# Editing an antibody against a helix-turn-helix regulator

Our target was a helix-turn-helix transcriptional regulator from Bacillaceae, possibly just one domain of the protein. The site spanned helices rich in glutamate and lysine, together with their adjoining loops.

Target sequence: MRLRLKELLEENGYEQKEIAKELQLSTRAVSELCSGKTKRYPKETLEKIIDKFNITDMNELFEVD

Starting antibody Fv: VH: QVQLVQSGAEVKKPGSSVKVSCKASGGTSDDDLISWVRQAPGQGLEYLGWIYLSKGTTKYNEKFKGRVTITADKSTSTAYMELSSLRSEDTAVYYCARRSYDDDGAYGWLAYWGQGTMVTVSS VL: DVVMTQSPLSLPVTLGQPASISCRSSQSRVRSNGNTDLYWFQQRPGQSPRRLIYKGSNRDSGVPDRFSGSGSGTDFTLKISRVEAEDVGVYYCMQRVGGLSTFGQGTKLEIK

Modelled complex:
């Protein structure tokens, strides 16, 4: 399972520094989420991403395989 | 200083295509995203889509998907918007616009606007 | 798809008086308090649009402090504390959702 944050940023014209400020996350936290180094995903962080990108299908947020 | 210079006005017949250019200069070298917006006479602003100049990645307003094509030439820092199968309701001023950055690298959209390109579609 | 609804569409104001323009988003899921991707633009007659407010409440450089943006969720407001003659034009809100931008219909501000 992999979080598609890097793809969401690129597909929607956002930079990591911009999204860090808007989601109230550190730039390191965003970088780790984008690189797949993060082993835990806080519910609040996922909800902010879902709201920001208007996600209605979990396959937009995560990739299996 | 950021500048966006667009190509000149065009008069087109229904059913034809138009291609508008937008040359970007100045600003930070890392912000290469160009947006396209149009405004029919006496009407509001309508977003068409955007392109990353360096990557070629695009996003289109679904209303125009299939008729609008946004492309780029990285070597000249120029974006192009082509609208096909023109109709009289496509008569509008077409704008390009660019993002800005704040002190910590965060940015806002549509900060710098080109002068606009009038496209008139008439028989 | 997101619809941005402005009110009023026409706003005659006496010189020196305050003005207020409302913008409502149909996007019910955007509840990021203080982190809204909402913008305000001014278009003077015959000119390209000019950004006034970015990301909810941030005033662009060179924009007078009589302009302020506020609001959250789906309801946003642009205020002009003291209208001047140079403020004549059309004002647009805009929200970015899913990598695209949607404008309100515009509010025409006129001096009585």
């Amino acid at each position: 399972m992999r979080l598609r944050l890097k793809e969401l940023l690129e597909e929607n014209g956002y930079e990591q520094k911009e999204i860090a400020k808007e989601l109230q996350l550190s730039t390191r936290a965003v970088s780790e989420l984008c690189s797949g180094k993060t082993k835990r995903y806080p519910k609040e962080t996922l909800e902010k991403i879902i709201d920001k990108f208007n996600i209605t299908d979990m396959n937009e947020l995560f990739e299996v395989d | 200083q950021v500048q966006l210079v667009q190509s000149g006005a065009e008069v087109k017949k229904p059913g034809s295509s138009v291609k508008v250019s937008c040359k970007a200069s100045g600003g930070t070298s890392d912000d290469d995203l160009i947006s396209w917006v149009r405004q029919a006479p006496g009407q509001g602003l309508e977003y068409l889509g955007w392109i990353y100049l360096s990557k070629g990645t695009t996003k289109y307003n679904e209303k125009f998907k299939g008729r609008v094509t946004i492309t780029a030439d990285k070597s000249t820092s120029t974006a192009y918007m082509e609208l096909s199968s023109l109709r009289s309701e496509d008569t509008a001023v077409y704008y390009c616009a660019r993002r800005s950055y704040d002190d910590d690298g965060a940015y806002g959209w549509l900060a710098y606007w080109g002068q606009g390109t009038m496209v008139t579609v008439s028989s | 798809d997101v619809v941005m609804t402005q009110s009023p569409l026409s706003l005659p104001v006496t010189l020196g008086q305050p003005a207020s323009i409302s913008c409502r988003s149909s996007q019910s899921r955007v509840r990021s308090n203080g982190n809204t991707d909402l913008y305000w633009f001014q278009q003077r007659p015959g000119q390209s649009p000019r950004r006034l407010i970015y990301k909810g409440s941030n005033r662009d450089s060179g924009v007078p402090d009589r302009f302020s943006g506020s609001g959250s969720g789906t309801d946003f407001t642009l205020k002009i504390s003291r209208v001047e003659a140079e403020d004549v034009g059309v004002y647009y809100c805009m929200q970015r959702v899913g990598g695209l931008s949607t404008f309100g219909q515009g509010t025409k501000l006129e001096i009585k």

All the structures and binding outcomes here were computed, not measured. Numbering runs sequentially along each chain, without an antibody numbering scheme. Binder residues carry VH or VL, and residues without a chain label belong to the target.

At the start, VH Trp50, VH Tyr52, VH Arg99, VH Tyr107 and VL Arg96 gathered around the target loop from Asn12 to Glu15. Nearby, VL Lys55 paired with Glu18 and Glu22, and VL Asp37 with Lys52. Each trial edited the best design so far, which we will call the parent.

## Trial 1: VH Y107A, VL K55R and VL G99L

With VH Y107A, VL K55R and VL G99L, the design ranked worse than the parent. VH Tyr107 had lain against Glu15 and Glu18 and hydrogen-bonded there, a job alanine is too small to do. VL Lys55 had supplied salt bridges, and the VL Gly99 backbone a hydrogen bond to Asn12. The variant could not be placed reliably, leaving the cause open.

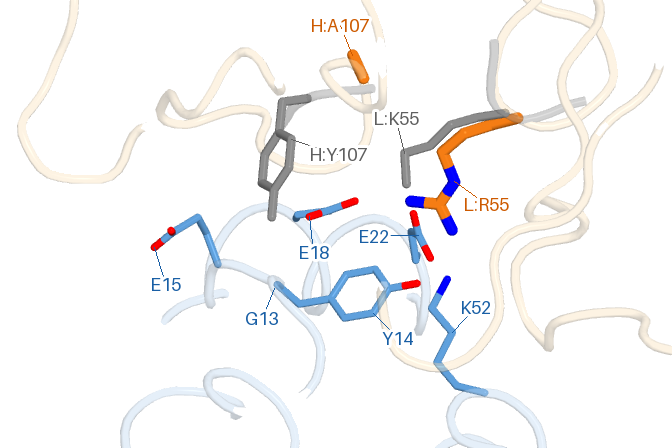
VL K55R and VH Y107A are overlaid on the parent's pose near Glu15, Glu18 and Glu22, with old side chains gray, new ones orange and target residues blue. The close-ups each come from a single predicted structure, whose polar contacts are dashed; some don't hold up in repeat predictions, and the text doesn't count them.

## Trial 2: VL R96V, V97L and G98N

Together, VL R96V, V97L and G98N were predicted to bind worse. VL Arg96 had hydrogen-bonded to Tyr14 and the Asn12 backbone, VL Val97 had rested on Asn54, and VL Gly98 had only grazed the target. Valine cannot replace arginine's hydrogen-bond donors, a plausible cost, though no dependable structure emerged to check it.

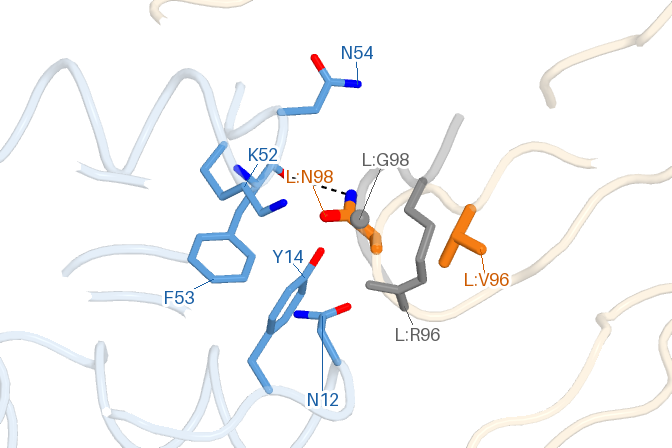
VL G98N and R96V are shown with Asn12, Tyr14, Lys52, Phe53 and Asn54.

## Trial 3: VH K55D, VH R99Y and VL R29S

Combining VH K55D, VH R99Y and VL R29S made binding less likely, by the model. Of these positions, only VH Arg99 had been firmly engaged, pairing with Glu15 and hydrogen-bonding to the Gly13 backbone. Losing its charge may have hurt, but the variant's placement was uncertain.

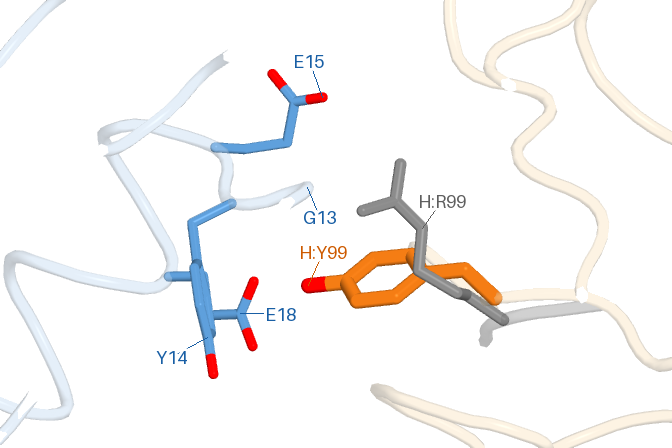
VH R99Y is laid onto the parent's pose beside Gly13, Glu15 and Glu18.

## Trial 4: VH Y52L and VL N35I

The pair VH Y52L and VL N35I ranked worse. VH Tyr52 had touched Gly13 and hydrogen-bonded to Glu15, whereas VL Asn35 had no lasting contact. No trustworthy pose resulted, but leucine has no polar group to offer a glutamate, which may have mattered.

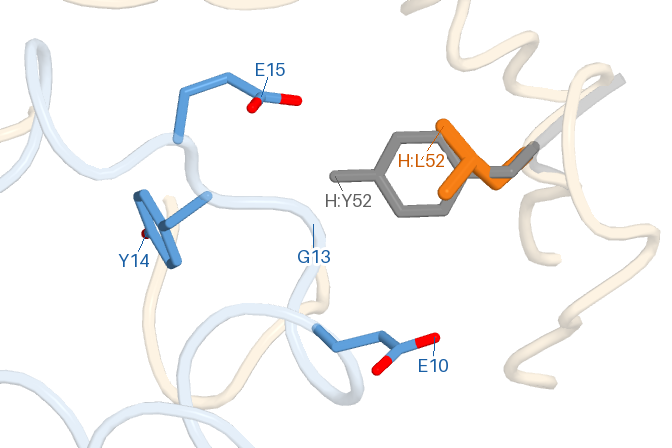
VH Y52L is superimposed on the parent's pose near Glu10, Gly13 and Glu15.

## Trial 5: VH W50Y and Y52H

VH W50Y with Y52H was predicted to destabilize the complex. The broad ring of VH Trp50 had covered Asn12 and Gly13, with VH Tyr52 alongside. Smaller rings might have covered this loop less well, although the model settled on no clear arrangement. The starting design remained the parent.

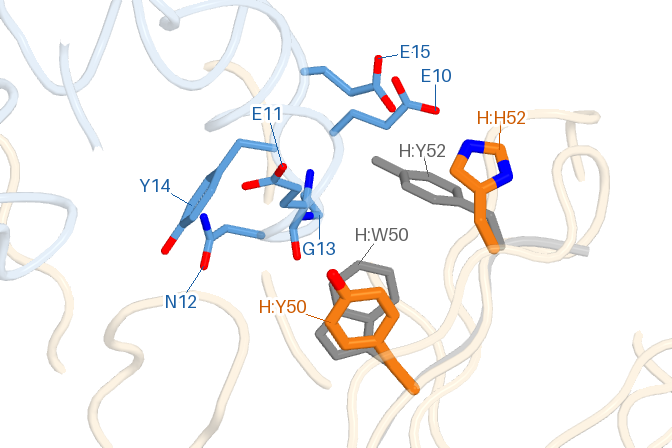
VH W50Y and Y52H are placed on the parent's pose beside the stretch from Glu10 to Glu15.

## Trial 6: VH Y52R, VL N33Y and VL G34S

With VH Y52R, VL N33Y and VL G34S, the design ranked better and became the parent. VH Arg52 traded tyrosine's contacts at Gly13 and Glu15 for a salt bridge to Glu10. VL Tyr33 reached Leu23, Lys48 and Asp51, where asparagine had made no steady contact, while VL Ser34 stayed unengaged.

Elsewhere, VH Arg99 gained a salt bridge to Glu18, and VH Asp102 lost its pairing with Lys21. Positive charge plausibly suited this acidic patch, but the trial could not separate the edits.

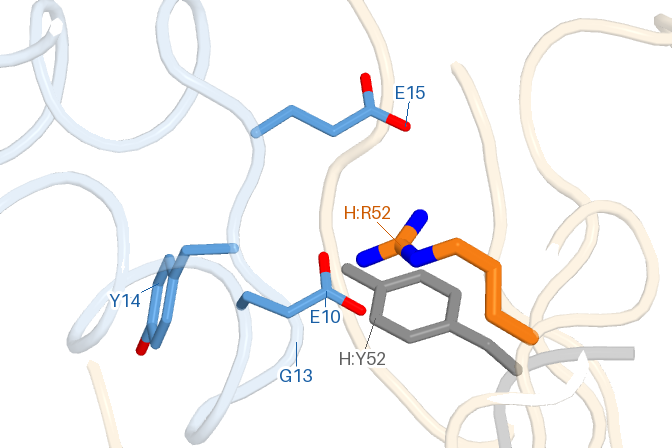
VH Y52R is shown with Glu10, Gly13, Tyr14 and Glu15.

## Trial 7: VH Y101S and W109R

VH Y101S and W109R were predicted to stabilize the complex, and both were carried forward. VH Trp109 had simply leaned on Gly13. Arginine hydrogen-bonded to that residue's backbone and formed a salt bridge with Glu18, which VH Arg99 gave up. The serine shed only a faint contact with Glu15. A long, charged donor seemed well suited here, though the edits shared the credit.

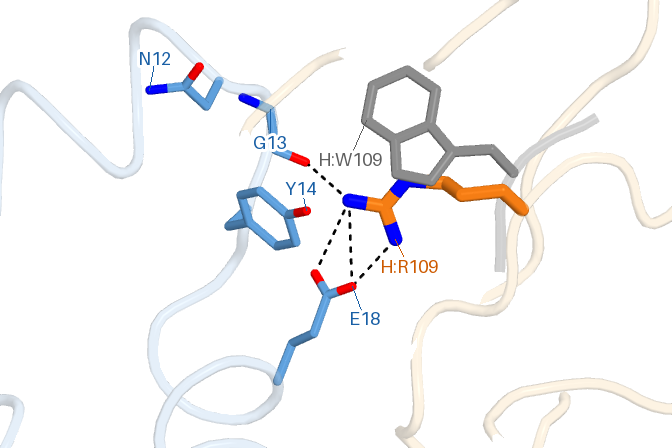
VH W109R appears beside Asn12, Gly13, Tyr14 and Glu18.

## Trial 8: VL D37K, R96D and G99S

The variant carrying VL D37K, R96D and G99S ranked far worse. VL Lys37 lost aspartate's salt bridge to Lys52 and lay against that like-charged residue. VL Asp96 took over the pairing and still bonded to Tyr14, but lost arginine's bond to the Asn12 backbone. VL Ser99 preserved glycine's backbone bond to Asn12. Exchanging the charges apparently did not give an equivalent interface, despite the replacement salt bridge.

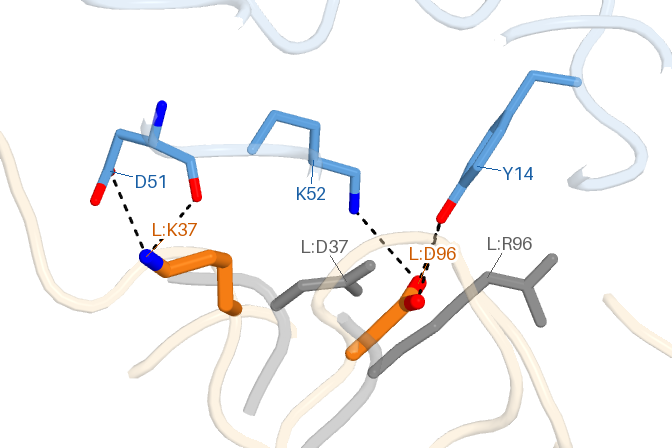
VL D37K and R96D are shown near Tyr14, Asp51 and Lys52, with the parent laid onto the new pose.

## Trial 9: VH W50T, VH R99K and VL R31V

VH W50T, VH R99K and VL R31V left the design far less likely to bind, by the model. In the parent, VH Trp50 had covered Glu11 through Gly13, VH Arg99 had paired with Glu15, and VL Arg31 with Asp51. Shrinking the ring, shortening one cation and removing another may have disturbed both ends of the site, but no reliable pose showed how.

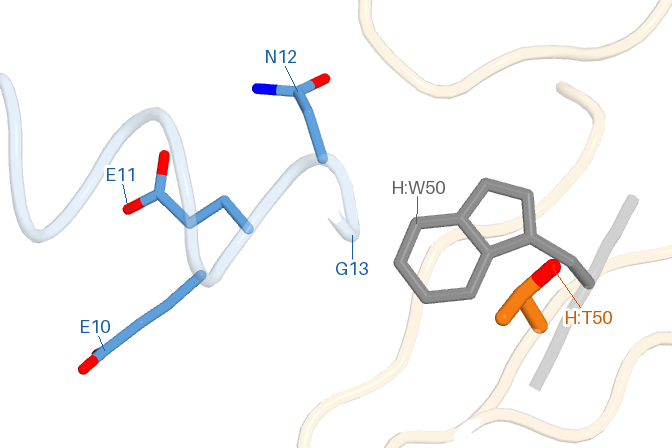
VH W50T is shown with Glu10, Glu11, Asn12 and Gly13.

## Trial 10: VH R52Y, VH R109L and VL R29L

After VH R52Y, VH R109L and VL R29L, the design was predicted to bind worse. These arginines had by now formed salt bridges with Glu15, Glu18 and Asp51, respectively. All were lost, and the binder shifted. VH Tyr52 found backbone hydrogen bonds at Leu9 and Tyr14, but the leucines made little or no contact. The result was consistent with a preference for positive charge.

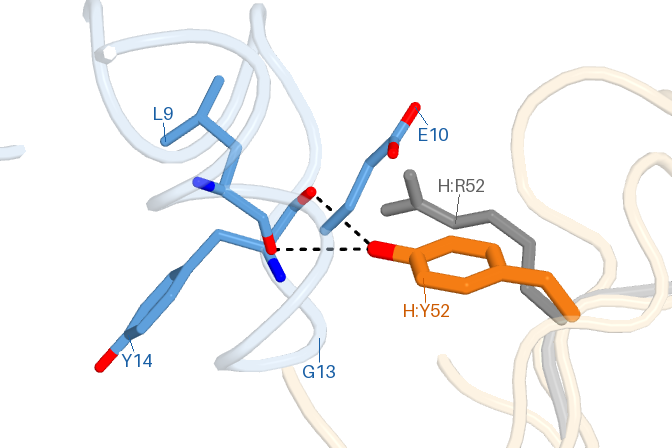
VH R52Y appears near Leu9, Glu10, Gly13 and Tyr14, with the parent overlaid on the new pose.

## Trial 11: VH W50S, VL D37N and VL G98V

The combination of VH W50S, VL D37N and VL G98V was predicted to destabilize the complex greatly. It removed the ring covering Glu11 through Gly13, neutralized the partner of Lys52, and added bulk where glycine's backbone had bonded to Tyr14. Any of these could have contributed, and the variant's geometry remained unresolved.

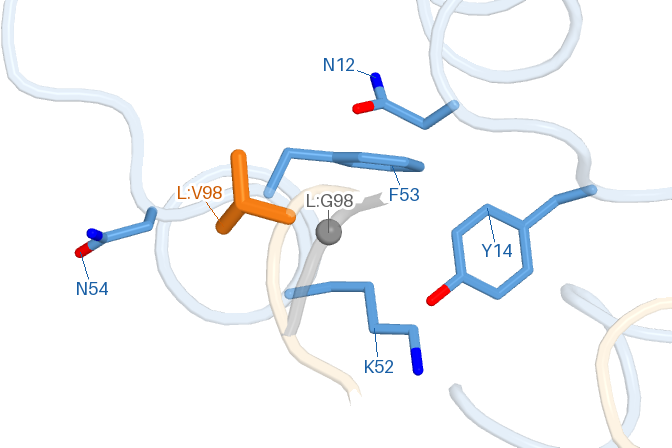
VL G98V is laid onto the parent's pose near Asn12, Tyr14 and Phe53.

## Trial 12: VH G105W and Y107H

VH G105W with Y107H ranked worse. Where glycine had merely brushed Lys21, VH Trp105 settled against Glu15, Lys17 and Glu18. VH His107, however, lost tyrosine's hold on Glu15 and Glu18, and the VH Asp104 backbone let go of Lys21. The new ring apparently did not compensate for what was lost.

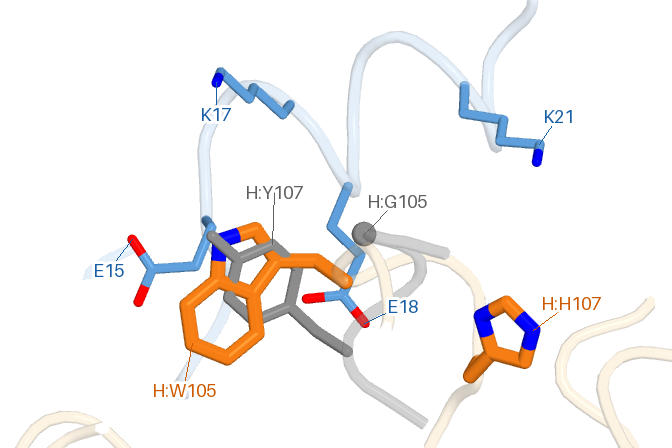
VH G105W and Y107H are shown with Glu15, Lys17, Glu18 and Lys21.

## Trial 13: VL Y33N

The reversion VL Y33N ranked about the same, so the parent kept its tyrosine. That residue had rested on Lys48 and hydrogen-bonded to its backbone, while asparagine made no lasting contact. Those interactions therefore seemed dispensable, hinting that the gain in trial 6 owed more to the other edits.

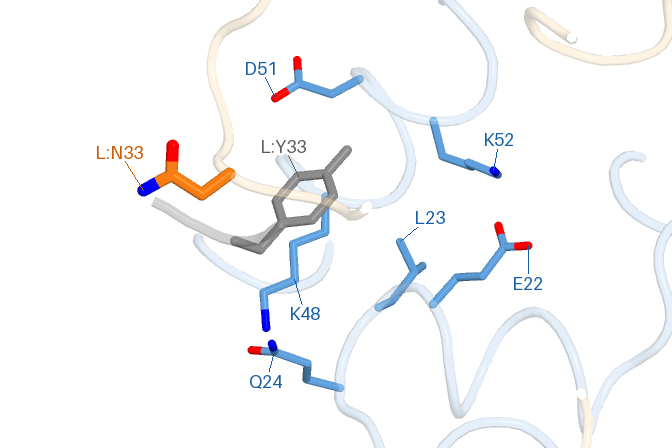
VL Y33N appears near Leu23, Lys48, Asp51 and Lys52.

## Trial 14: VH L33Y

On its own, VH L33Y was predicted to make binding far worse. Leucine and tyrosine both sat against Gly13, so that contact did not explain the drop. Elsewhere, VH Asp31 came near the like-charged Glu15, VH Arg99 stopped packing against Glu15, and VL Gly98 lost its backbone bond to Tyr14. The larger ring may have unsettled its neighbours.

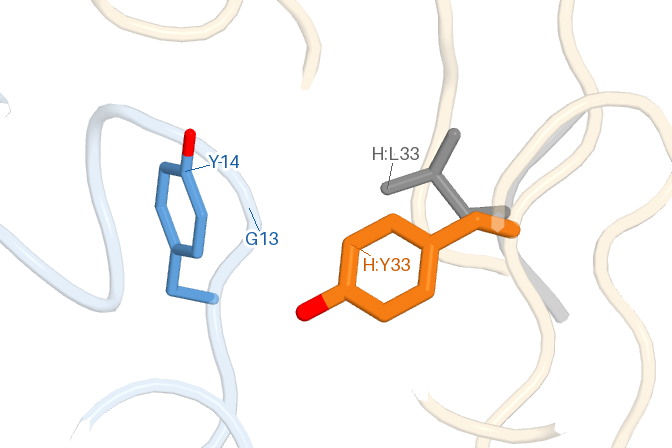
VH L33Y is shown beside Gly13 and Tyr14.

## Trial 15: VH R99H and VL K55R

With VH R99H and VL K55R, the design ranked far worse. Histidine, shorter and mostly neutral, scarcely reached Glu15, arginine's former partner. VL Arg55 touched Glu22 but lacked lysine's salt bridges to Glu18 and Glu22, despite keeping the charge. Lost ion pairing was a likely cause, though neither edit was tested alone.

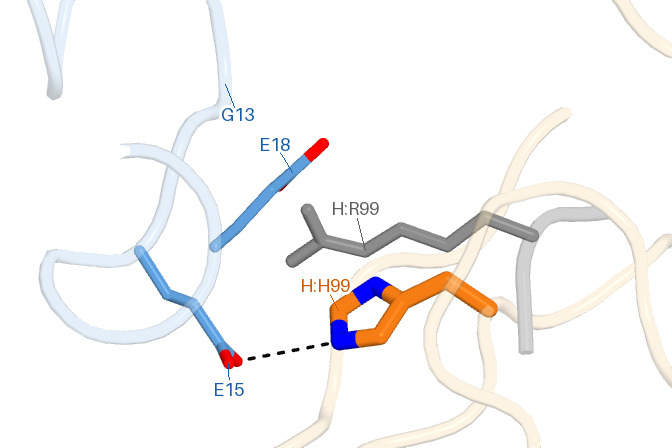
VH R99H appears with Gly13, Glu15 and Glu18.

## Trial 16: VL V97D

The single edit VL V97D made binding far less likely, by the model. Valine had no persistent target contact in the parent, and the variant had no convincing pose, so contacts offered no explanation. Perhaps a charge here disturbed the loop carrying VL Arg96.

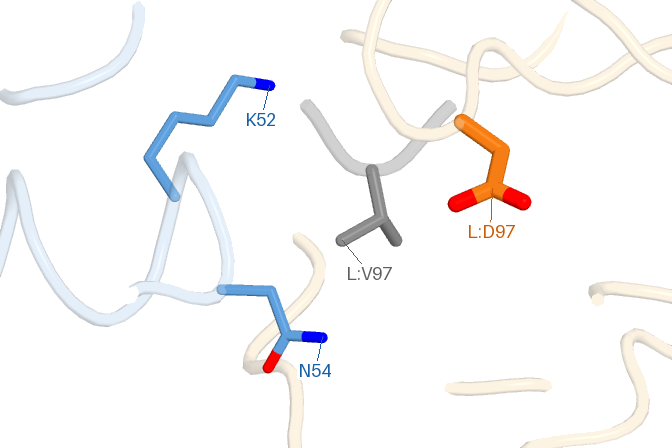
VL V97D is shown near Lys52 and Asn54.

## Trial 17: VL S32K

With VL S32K alone, the design was predicted to bind better and became the parent. Serine had been unengaged, whereas lysine hydrogen-bonded to Asp51 through its own backbone. Neighbouring VL Arg31 exchanged its Asp51 salt bridge for bonds to the Asp51 and Lys52 backbones and packing against Asn54. Since the lysine formed no salt bridge, the benefit may have come from reseating the loop.

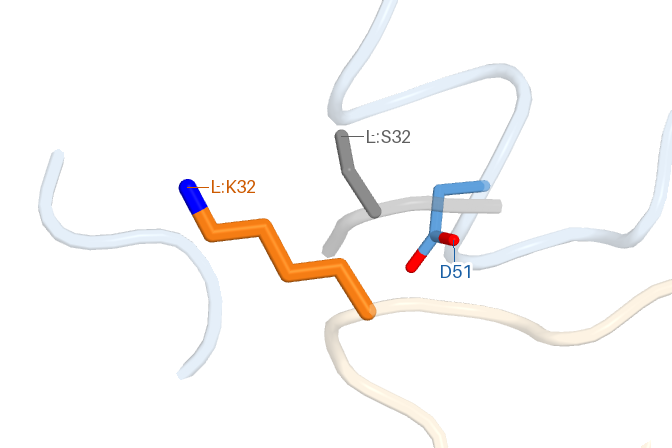
VL S32K appears beside Asp51, with the parent laid onto the new pose.

## Trial 18: VL G98N

VL G98N left the ranking essentially unchanged and was not kept. Glycine had skimmed Asn12 and Tyr14, and asparagine touched Asn12 and Phe53 just as lightly. The position seemed to tolerate this side chain without profiting from it.

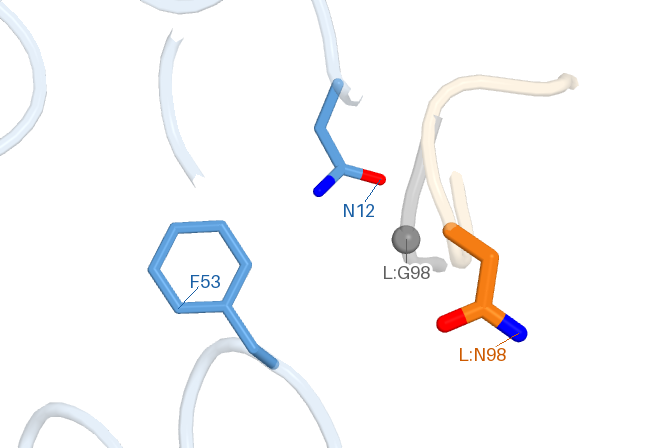
VL G98N is shown with Asn12 and Phe53.

## The resulting design: VH Y52R, Y101S and W109R with VL S32K, N33Y and G34S

The best design came from trial 17 and included the edits from trials 6 and 7. It ranked far better than the start, and its interface was predicted with confidence.

Final sequence: VH: QVQLVQSGAEVKKPGSSVKVSCKASGGTSDDDLISWVRQAPGQGLEYLGWIRLSKGTTKYNEKFKGRVTITADKSTSTAYMELSSLRSEDTAVYYCARRSSDDDGAYGRLAYWGQGTMVTVSS VL: DVVMTQSPLSLPVTLGQPASISCRSSQSRVRKYSNTDLYWFQQRPGQSPRRLIYKGSNRDSGVPDRFSGSGSGTDFTLKISRVEAEDVGVYYCMQRVGGLSTFGQGTKLEIK

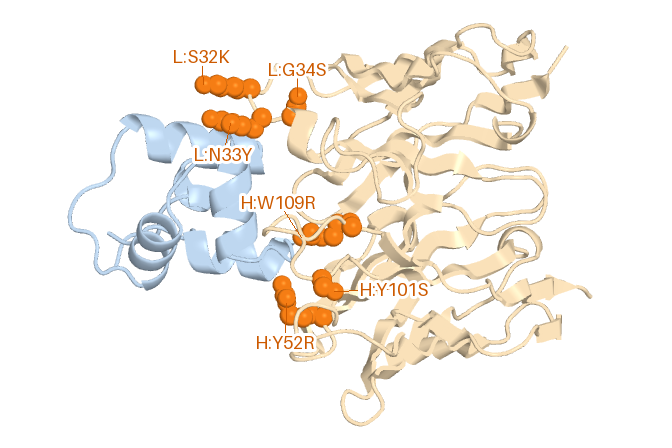
The whole final complex is shown with the target pale blue, the binder pale orange and side chains that differ from the start as orange spheres.

## What this target wanted from a binder

The predictions favored long, positive side chains facing the target's glutamates: VH Arg52 and VH Arg99 at Glu15, VH Arg109 at Glu18, and VL Lys55 at Glu18 and Glu22. Charge had to match locally, with VL Asp37 facing Lys52. They also favored VH Leu33 and the broad VH Trp50 against Gly13, aromatic VH Tyr107 across Glu15 and Glu18, and VL Arg96 hydrogen-bonding to Asn12 and Tyr14. Around Asp51, the preferred arrangement used backbone hydrogen bonds involving VL Arg31 and VL Lys32.

The clearest things to avoid, each tested alone, were tyrosine at VH 33 and aspartate at VL 97. Grouped edits argued, less decisively, against shrinking VH Trp50 or VH Tyr107, removing the interface arginines, or swapping the charges at VL 37 and VL 96. Overall, the predictions favored a binder that fitted closely around the Gly13 loop and met the surrounding acidic residues with well-placed positive charges.